# A minibinder for a Magnetospirillum HPt domain, swap by swap

Our target is an HPt domain-containing protein from Magnetospirillum: MGDDILDRAYLTEMRQWVGDGVFATLMAQAHDNLPPVMAEMLNAWQHGDGAAFLDLAHRMKGAASSVGCRALSLAAHSFMRDPRPAETVSGAEIEALGELTRASLKALRELADQPQEMPVPARPQ

Our starting binder has 63 residues: MSEREERAEKAIRILADFHKNFNFSDSEIKKILREIKEYMKLSDEEVAEFRDALMREVRERRR

Modelled complex:
Amino acid sequence: MGDDILDRAYLTEMRQWVGDGVFATLMAQAHDNLPPVMAEMLNAWQHGDGAAFLDLAHRMKGAASSVGCRALSLAAHSFMRDPRPAETVSGAEIEALGELTRASLKALRELADQPQEMPVPARPQ
Amino acid sequence: MSEREERAEKAIRILADFHKNFNFSDSEIKKILREIKEYMKLSDEEVAEFRDALMREVRERRR
């Protein structure tokens, strides 16, 4: 749950369905696009713009879910489940989301550097 | 359905979800289609069908 930052089963199947080349392209998209969303969420929070913050939480949830960032998607969803004015979201909560975004991208990078591990015959690493 | 058809269907769903959330550029779509062609060993006609199905799925997921 909180210990599994990535949905590894989903990512393993994704890689099998689309192949290593496309998988790498999709991971690059996550690296290019998740940080700007996080930055916009921070900006909306800093300005007390609750509507923008909720819209961005929805974007983060969708983007994180697509790329298998389970923990990040759940964290973004928690803001949507109980909509909160941006000024009531704590600095600790926004900081934790930023750290989770960075950790999620690091985990994706590490996973993308591995050979496929599931039903395709394994290779020595 | 065949393994090849199942793979194509799964790939389309994954890619449409990504495109919905990340808004691939035309050049990114071309790169993805080239790599899908090589990975799935598709003919040019099959790639065109894949692209059409992908874009149809993307359209249906938006809104």

The site is mostly helical. The binder's first helix runs from target Trp17, past Met14 and Leu26, to Ala63 and Ser66. A loop and the second helix return along target Gln29, Thr25 and Val22.

Every structure and outcome here is computed, not measured. We compare each mutant with the parent sequence, meaning the best design so far.

## Leu15 to Tyr, Lys31 to Arg

Our first mutant is predicted to bind far less tightly than the parent sequence. Binder Leu15 rests against target Leu26, which tyrosine only grazes. Position 31 stays marginal to target Thr25 either way, so the bulky ring is the likelier problem.

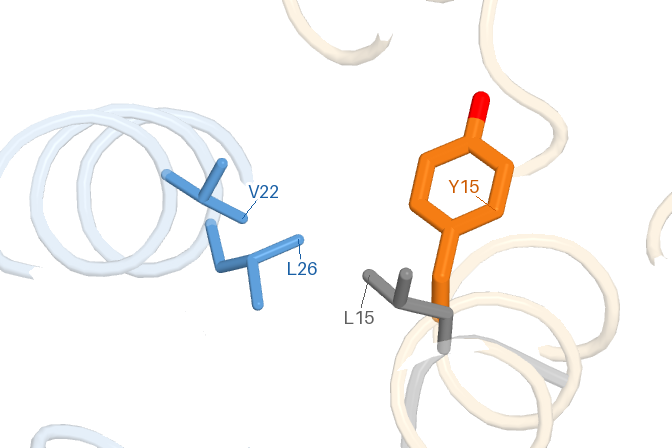
Binder Leu15 to Tyr beside target Val22 and Leu26, with the old side chain gray, the new one orange and target residues blue. Each close-up shows one of several predicted models, with close polar atoms joined by dashes; some don't hold up in repeat predictions, and the text doesn't count them.

## Asp17 to Gln, Phe18 to Tyr, Phe24 to Ala

Honestly, this looks like a big step backward in predicted binding. Binder Gln17 loses the hydrogen bond to target Ser66. Binder Tyr18 gains one to target Gln29 but leaves Met14 and Ser66. Alanine gives up the loop's hold on target Leu26 and Gln29.

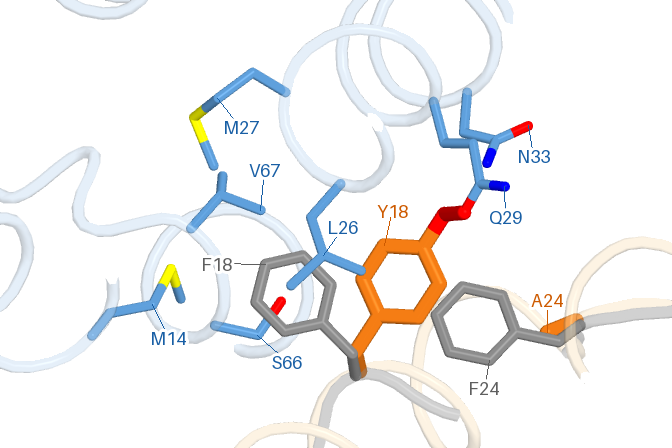
Binder Phe18 to Tyr and Phe24 to Ala near target Met14, Leu26, Gln29 and Val67.

## Glu6 to Ala, Tyr39 to Asn

In the model, this mutant looks like a far worse binder than the parent sequence. Binder Glu6 has little contact to lose. Binder Tyr39, though, covers target Val18 and Gly19 and hydrogen-bonds to the Gln16 backbone. Asparagine seems too short for either job.

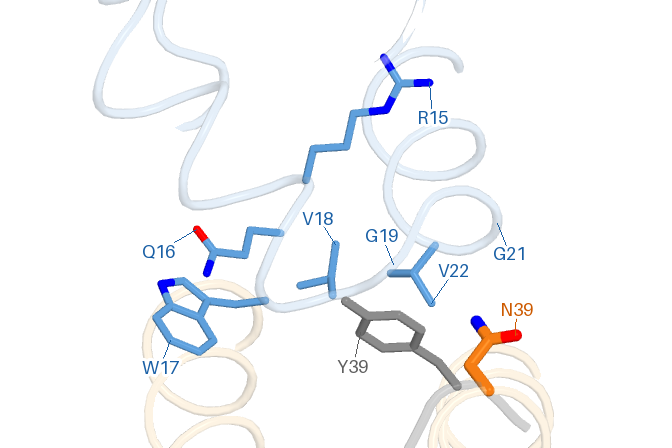
Binder Tyr39 to Asn near target Gln16, Val18 and Gly19.

## Asp17 to Pro, Glu35 to Ala

If we introduce these swaps, the predicted verdict is severe impairment. Binder Pro17 loses the bond to target Ser66 and may distort its helix. Binder Glu35 lies against target Gly21 and bonds to the Val22 backbone, while alanine scarcely reaches either.

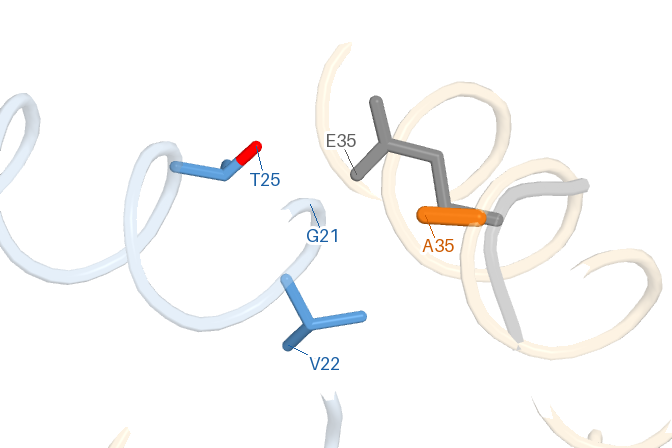
Binder Glu35 to Ala near target Gly21, Val22 and Thr25.

## Phe18 to Ile, Phe24 to Val

Relative to the parent sequence, this pair makes a poorer binder in the prediction. Binder Ile18 keeps target Leu26, Ser66 and Val67 but loses Met14, and the neighboring hydrogen bonds to Ser66 disappear. Binder Val24 loses target Leu26 and only brushes Gln29, suggesting that the loop needs more reach.

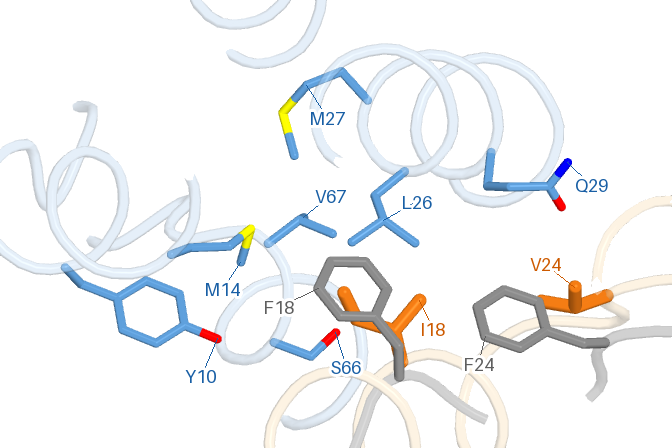
Binder Phe18 to Ile and Phe24 to Val near target Met14, Leu26, Gln29 and Ser66.

## Arg7 to Glu, Asn21 to Gln, Phe22 to Trp

This mutant is predicted to bind less tightly than the parent sequence. Binder Glu7 lets go of target Trp17, and binder Gln21 lacks asparagine's bonds to target Gly62 and Ser66. Binder Trp22 leaves target Gln29 but reaches Leu34 and Val67 and bonds to Ser66. Those gains apparently cannot cover the losses.

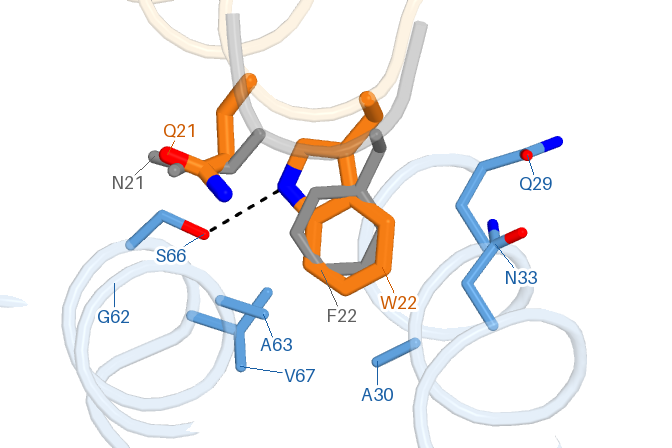
Binder Phe22 to Trp and Asn21 to Gln near target Asn33, Gly62, Ala63 and Ser66.

## Phe18 to Val, Glu35 to Leu

Honestly, this looks like an improvement in predicted binding. Binder Val18 keeps only target Leu26 and Ser66, and the hydrogen bonds to Ser66 go, but binder Phe22 now reaches target Val67. Binder Leu35 trades a backbone hydrogen bond for nonpolar contact with target Val22, keeping Gly21. A greasy side chain plausibly suits that patch, though we cannot divide the credit. Both swaps enter the parent sequence.

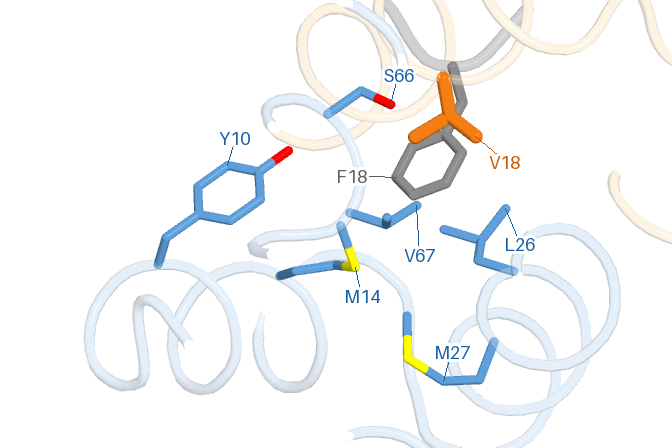
Binder Phe18 to Val near target Met14, Leu26, Ser66 and Val67.

## Lys10 to Glu, Ile14 to Tyr, Leu35 to Ile

This mutant looks like a far worse binder than the new parent sequence, by prediction. Binder Glu10 still meets target Trp17, and binder Ile35 still meets target Gly21 and Val22. Binder Tyr14 even adds target Tyr10 and a bond to Glu13, although binder Ile32 slips off target Thr25. The contacts do not explain so large a drop.

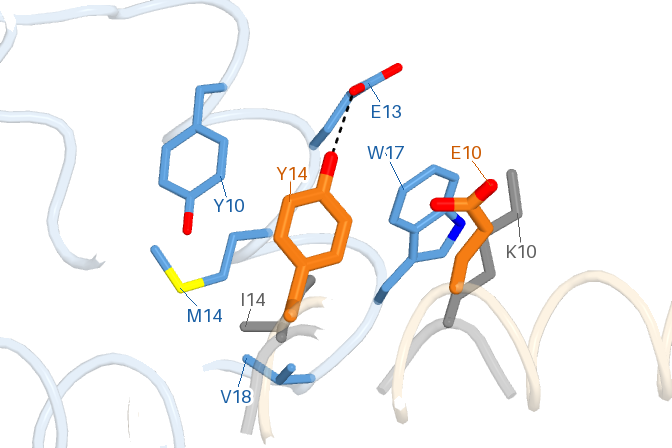
Binder Ile14 to Tyr and Lys10 to Glu near target Tyr10, Glu13, Met14 and Trp17.

## Lys10 to Phe, Ile14 to Lys, Phe22 to Trp

With these swaps, the computed verdict is severe impairment. Binder Phe10 keeps target Trp17, and binder Trp22 trades target Gln29 for Leu34. Binder Lys14 abandons target Met14 and Trp17, probably because its charge suits that nonpolar surface poorly.

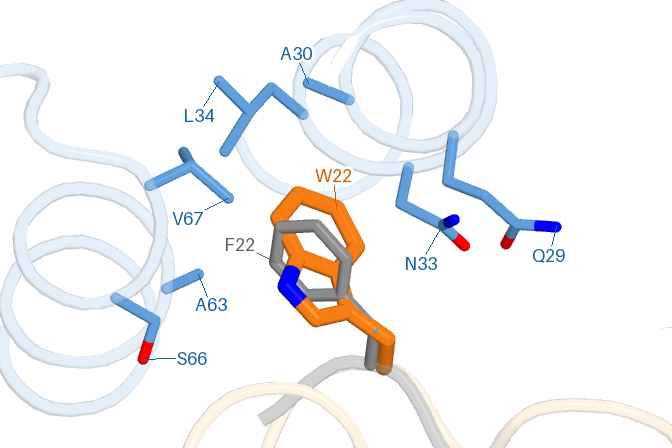
Binder Phe22 to Trp near target Gln29, Asn33, Leu34 and Val67.

## Lys10 to Pro, Leu35 to Val

Relative to the parent sequence, we get a far poorer predicted binder. Both positions keep their target partners, but binder Arg7 loses target Trp17 and binder Ile32 loses target Thr25. Proline cannot donate a helical backbone hydrogen bond, so it may unsettle the first helix.

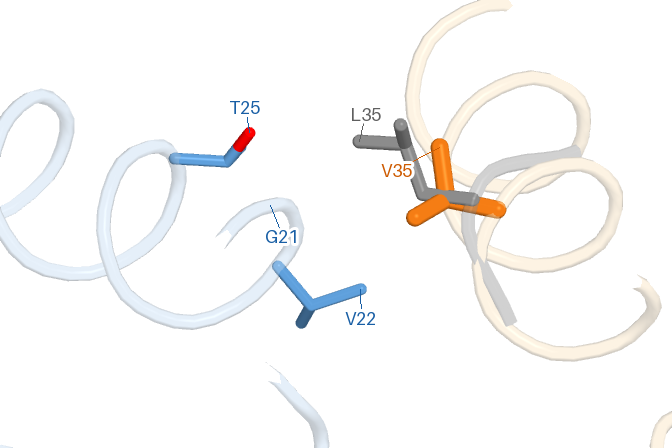
Binder Leu35 to Val near target Gly21, Val22 and Thr25.

## Ala11 to Ile, Leu15 to Val, Asp17 to Ala

We predict that this mutant binds less tightly than the parent sequence. Binder Ile11 presses against target Trp17 and Val18, which alanine only skims. Meanwhile, binder Val15 withdraws from target Val18 and Leu26, and binder Ala17 nearly leaves target Ser66. Filling one gap evidently does not rescue the set.

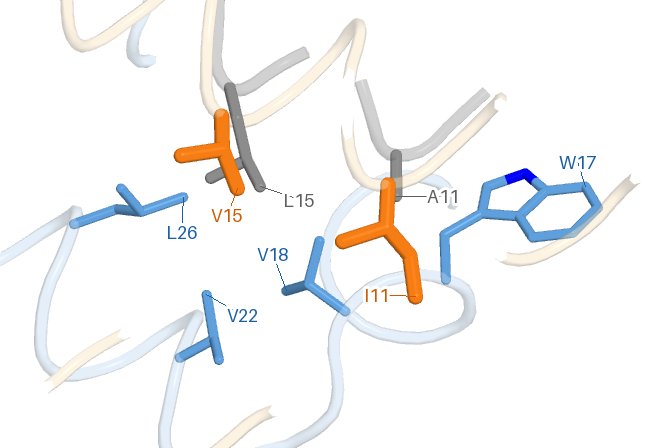
Binder Ala11 to Ile and Leu15 to Val near target Trp17, Val18, Val22 and Leu26.

## Phe22 to Pro, Phe24 to Glu, Glu28 to Thr

Honestly, the prediction here is a big step backward. Binder Phe22 spans target Gln29, Ala30, Asn33, Ala63 and Val67, and proline holds none of them. Binder Glu24 bonds to target Gln29 but loses Leu26, while binder Thr28 touches that glutamine without glutamate's hydrogen bond. Losing both rings probably strips away much of the buried surface.

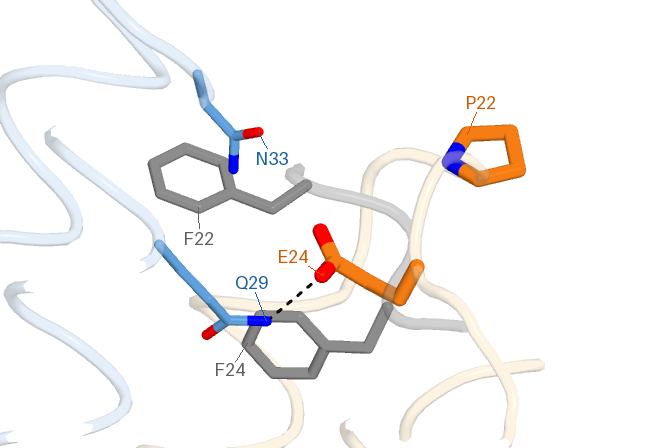
Binder Phe22 to Pro and Phe24 to Glu near target Gln29 and Asn33, with the old binder laid onto the new pose.

## Ile14 to Leu, Leu15 to Phe, Ile32 to Asn

Computationally, this looks like a far worse binder than the parent sequence. The model cannot place it reliably, so we have no new contacts to read. The original side chains cover target Met14, Trp17, Val18, Val22, Thr25 and Leu26, and reshaping them together may spoil that largely nonpolar fit.

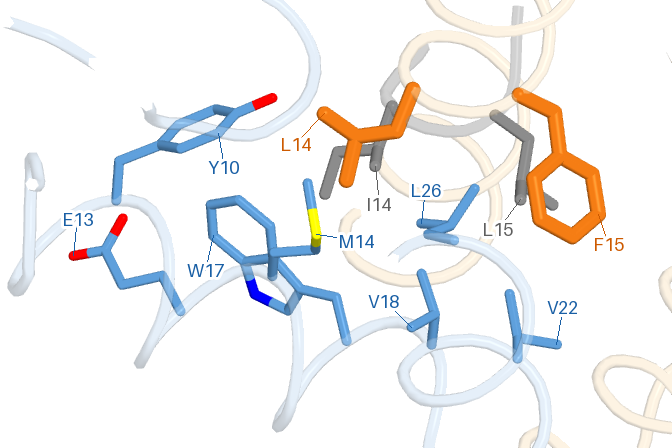
Binder Ile14 to Leu and Leu15 to Phe near target Met14, Trp17, Val18 and Leu26.

## Phe22 to Tyr, Glu28 to Arg, Ile32 to Val

If we make these swaps, the predicted verdict is impairment. Binder Tyr22 keeps phenylalanine's partners and adds a bond to the target Ala63 backbone. Binder Arg28 still bonds to target Gln29 and picks up Thr25, which the shorter binder Val32 loses. Burying a hydroxyl may cost more than its bond repays, but the contacts leave the cause open.

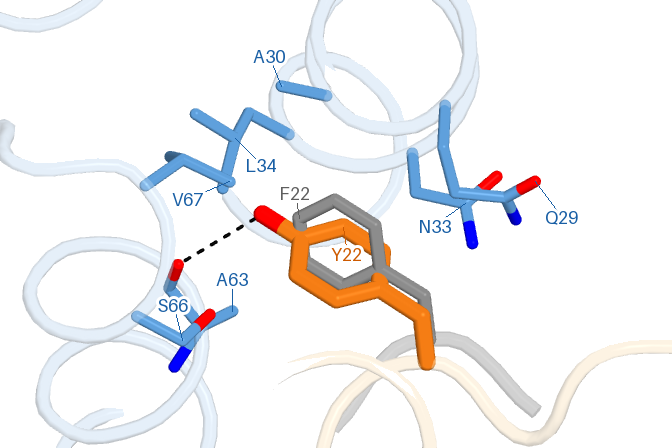
Binder Phe22 to Tyr near target Gln29, Asn33, Ala63 and Val67.

## Leu15 to Lys, Phe24 to Arg

Relative to the parent sequence, this pair is expected to make a far poorer binder, and its position on the target is uncertain. Both original side chains shelter target Leu26. Putting positive charges there would plausibly undo that hydrophobic cluster.

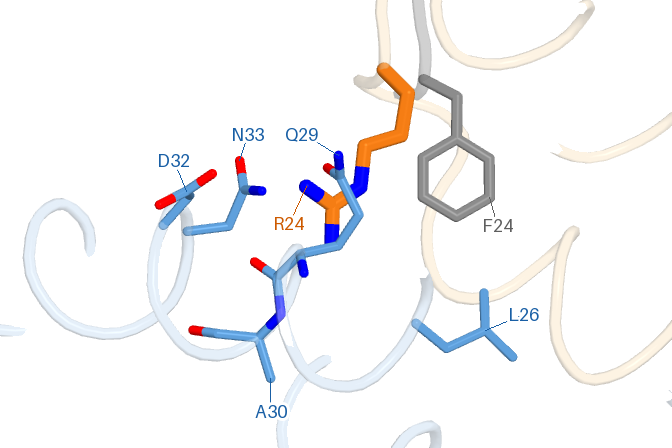
Binder Phe24 to Arg near target Leu26, Gln29 and Asn33, with the mutant laid onto the earlier design's pose.

## Ile14 to Val, Asn21 to Pro

This mutant is predicted to bind far less tightly, again without a trustworthy docked arrangement. Valine offers less surface than binder Ile14 to target Met14 and Trp17. Proline cannot reproduce the bonds from binder Asn21 to the target Gly62 and Ala63 backbone, and may bend the helix.

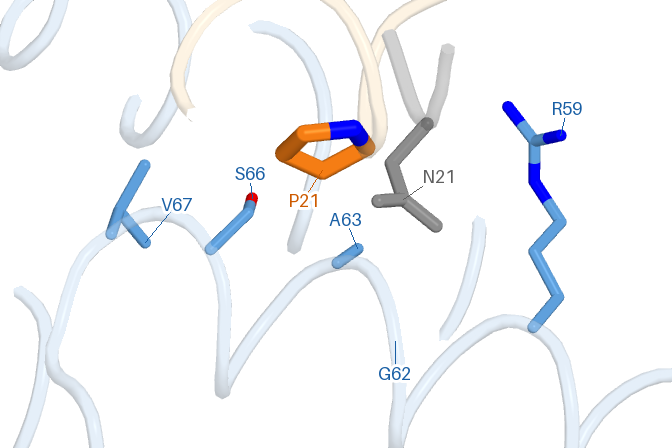
Binder Asn21 to Pro near target Gly62, Ala63 and Ser66, with the mutant laid onto the earlier design's pose.

## Lys10 to Glu, Leu15 to Val, Asn21 to Gln

Honestly, predicted binding looks like a wash, so we keep the parent sequence. Binder Glu10 stays on target Trp17, and binder Gln21 retains the bond to the target Ala63 backbone. Binder Val15 loses its hold on target Val18 and Leu26, but binder Ile14 picks up that valine. We have met each swap in a poorer mutant, and this result suggests that their companions mattered.

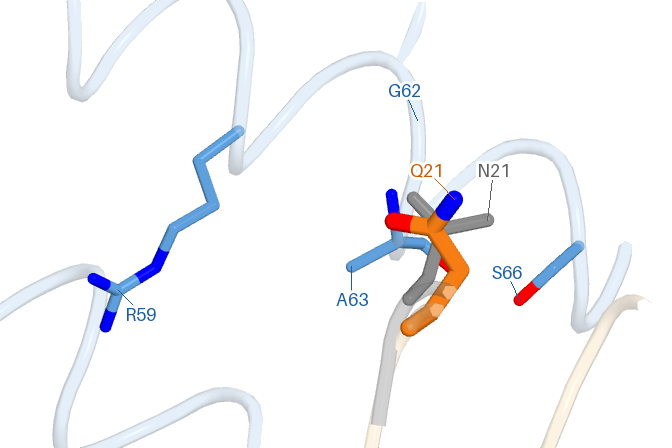
Binder Asn21 to Gln near target Gly62, Ala63 and Ser66.

## Arg7 to Lys, Glu28 to Gln

In the model, this looks like neither a better nor a worse binder, and the parent sequence stands. Binder Lys7 lies against target Trp17 as arginine does. Binder Gln28 preserves the bond to target Gln29, so a negative charge seems unnecessary there.

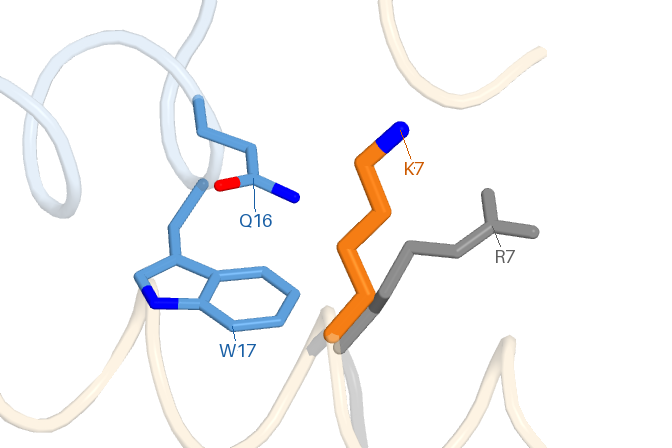
Binder Arg7 to Lys near target Gln16 and Trp17.

## Ala11 to Ser, Glu28 to Thr, Lys31 to Glu

If we introduce these swaps, the predicted verdict is improvement. Binder Ser11 bonds to the target Trp17 backbone, as alanine's side chain cannot, and binder Glu6 and Arg7 make new contacts with that tryptophan. Binder Thr28 keeps the bond to target Gln29 and also nestles against it. Binder Glu31 drops a faint touch on target Thr25. The added contacts may explain the gain, but no swap is isolated. We carry all three forward.

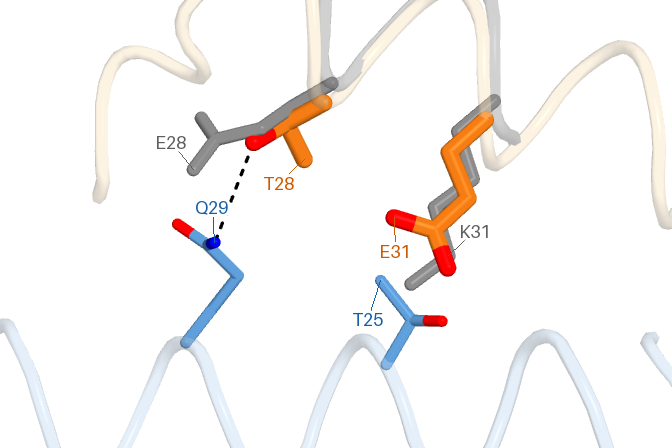
Binder Glu28 to Thr and Lys31 to Glu near target Thr25 and Gln29.

## What this target wants

Our best design overall has this sequence: MSEREERAEKSIRILADVHKNFNFSDSTIKEILRLIKEYMKLSDEEVAEFRDALMREVRERRR

It carries binder Ser11, Val18, Thr28, Glu31 and Leu35. Its modelled interface is confident, and it is predicted to bind far better than the starting design.

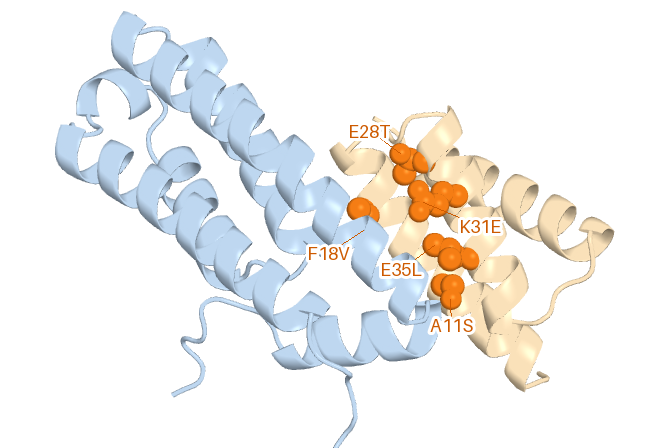
The final complex, with the target pale blue, the binder pale orange and side chains that differ from the start as orange spheres.

Because the swaps come in groups, these preferences are inferences. The predictions favor a nonpolar center: binder Ile14 against target Met14, Trp17 and Val18, and modest aliphatic side chains at binder positions 15 and 18 by target Leu26. They favor phenylalanines at binder position 22, between target Ala30 and Val67, and at 24, over target Leu26 and Gln29. On the second helix, binder Ile32, Leu35 and Ile36 cover target Val22, while binder Tyr39 reaches target Val18 and the Gln16 backbone.

Around the edge, they favor polar groups with a partner: binder Ser11 and Arg7 at target Trp17, an amide at binder position 21 by target Gly62 and Ala63, and binder Thr28 at target Gln29. They disfavor prolines in the first helix, charges in the nonpolar center, aromatic rings at binder positions 14 and 15, and shrinking binder Phe24 or Tyr39.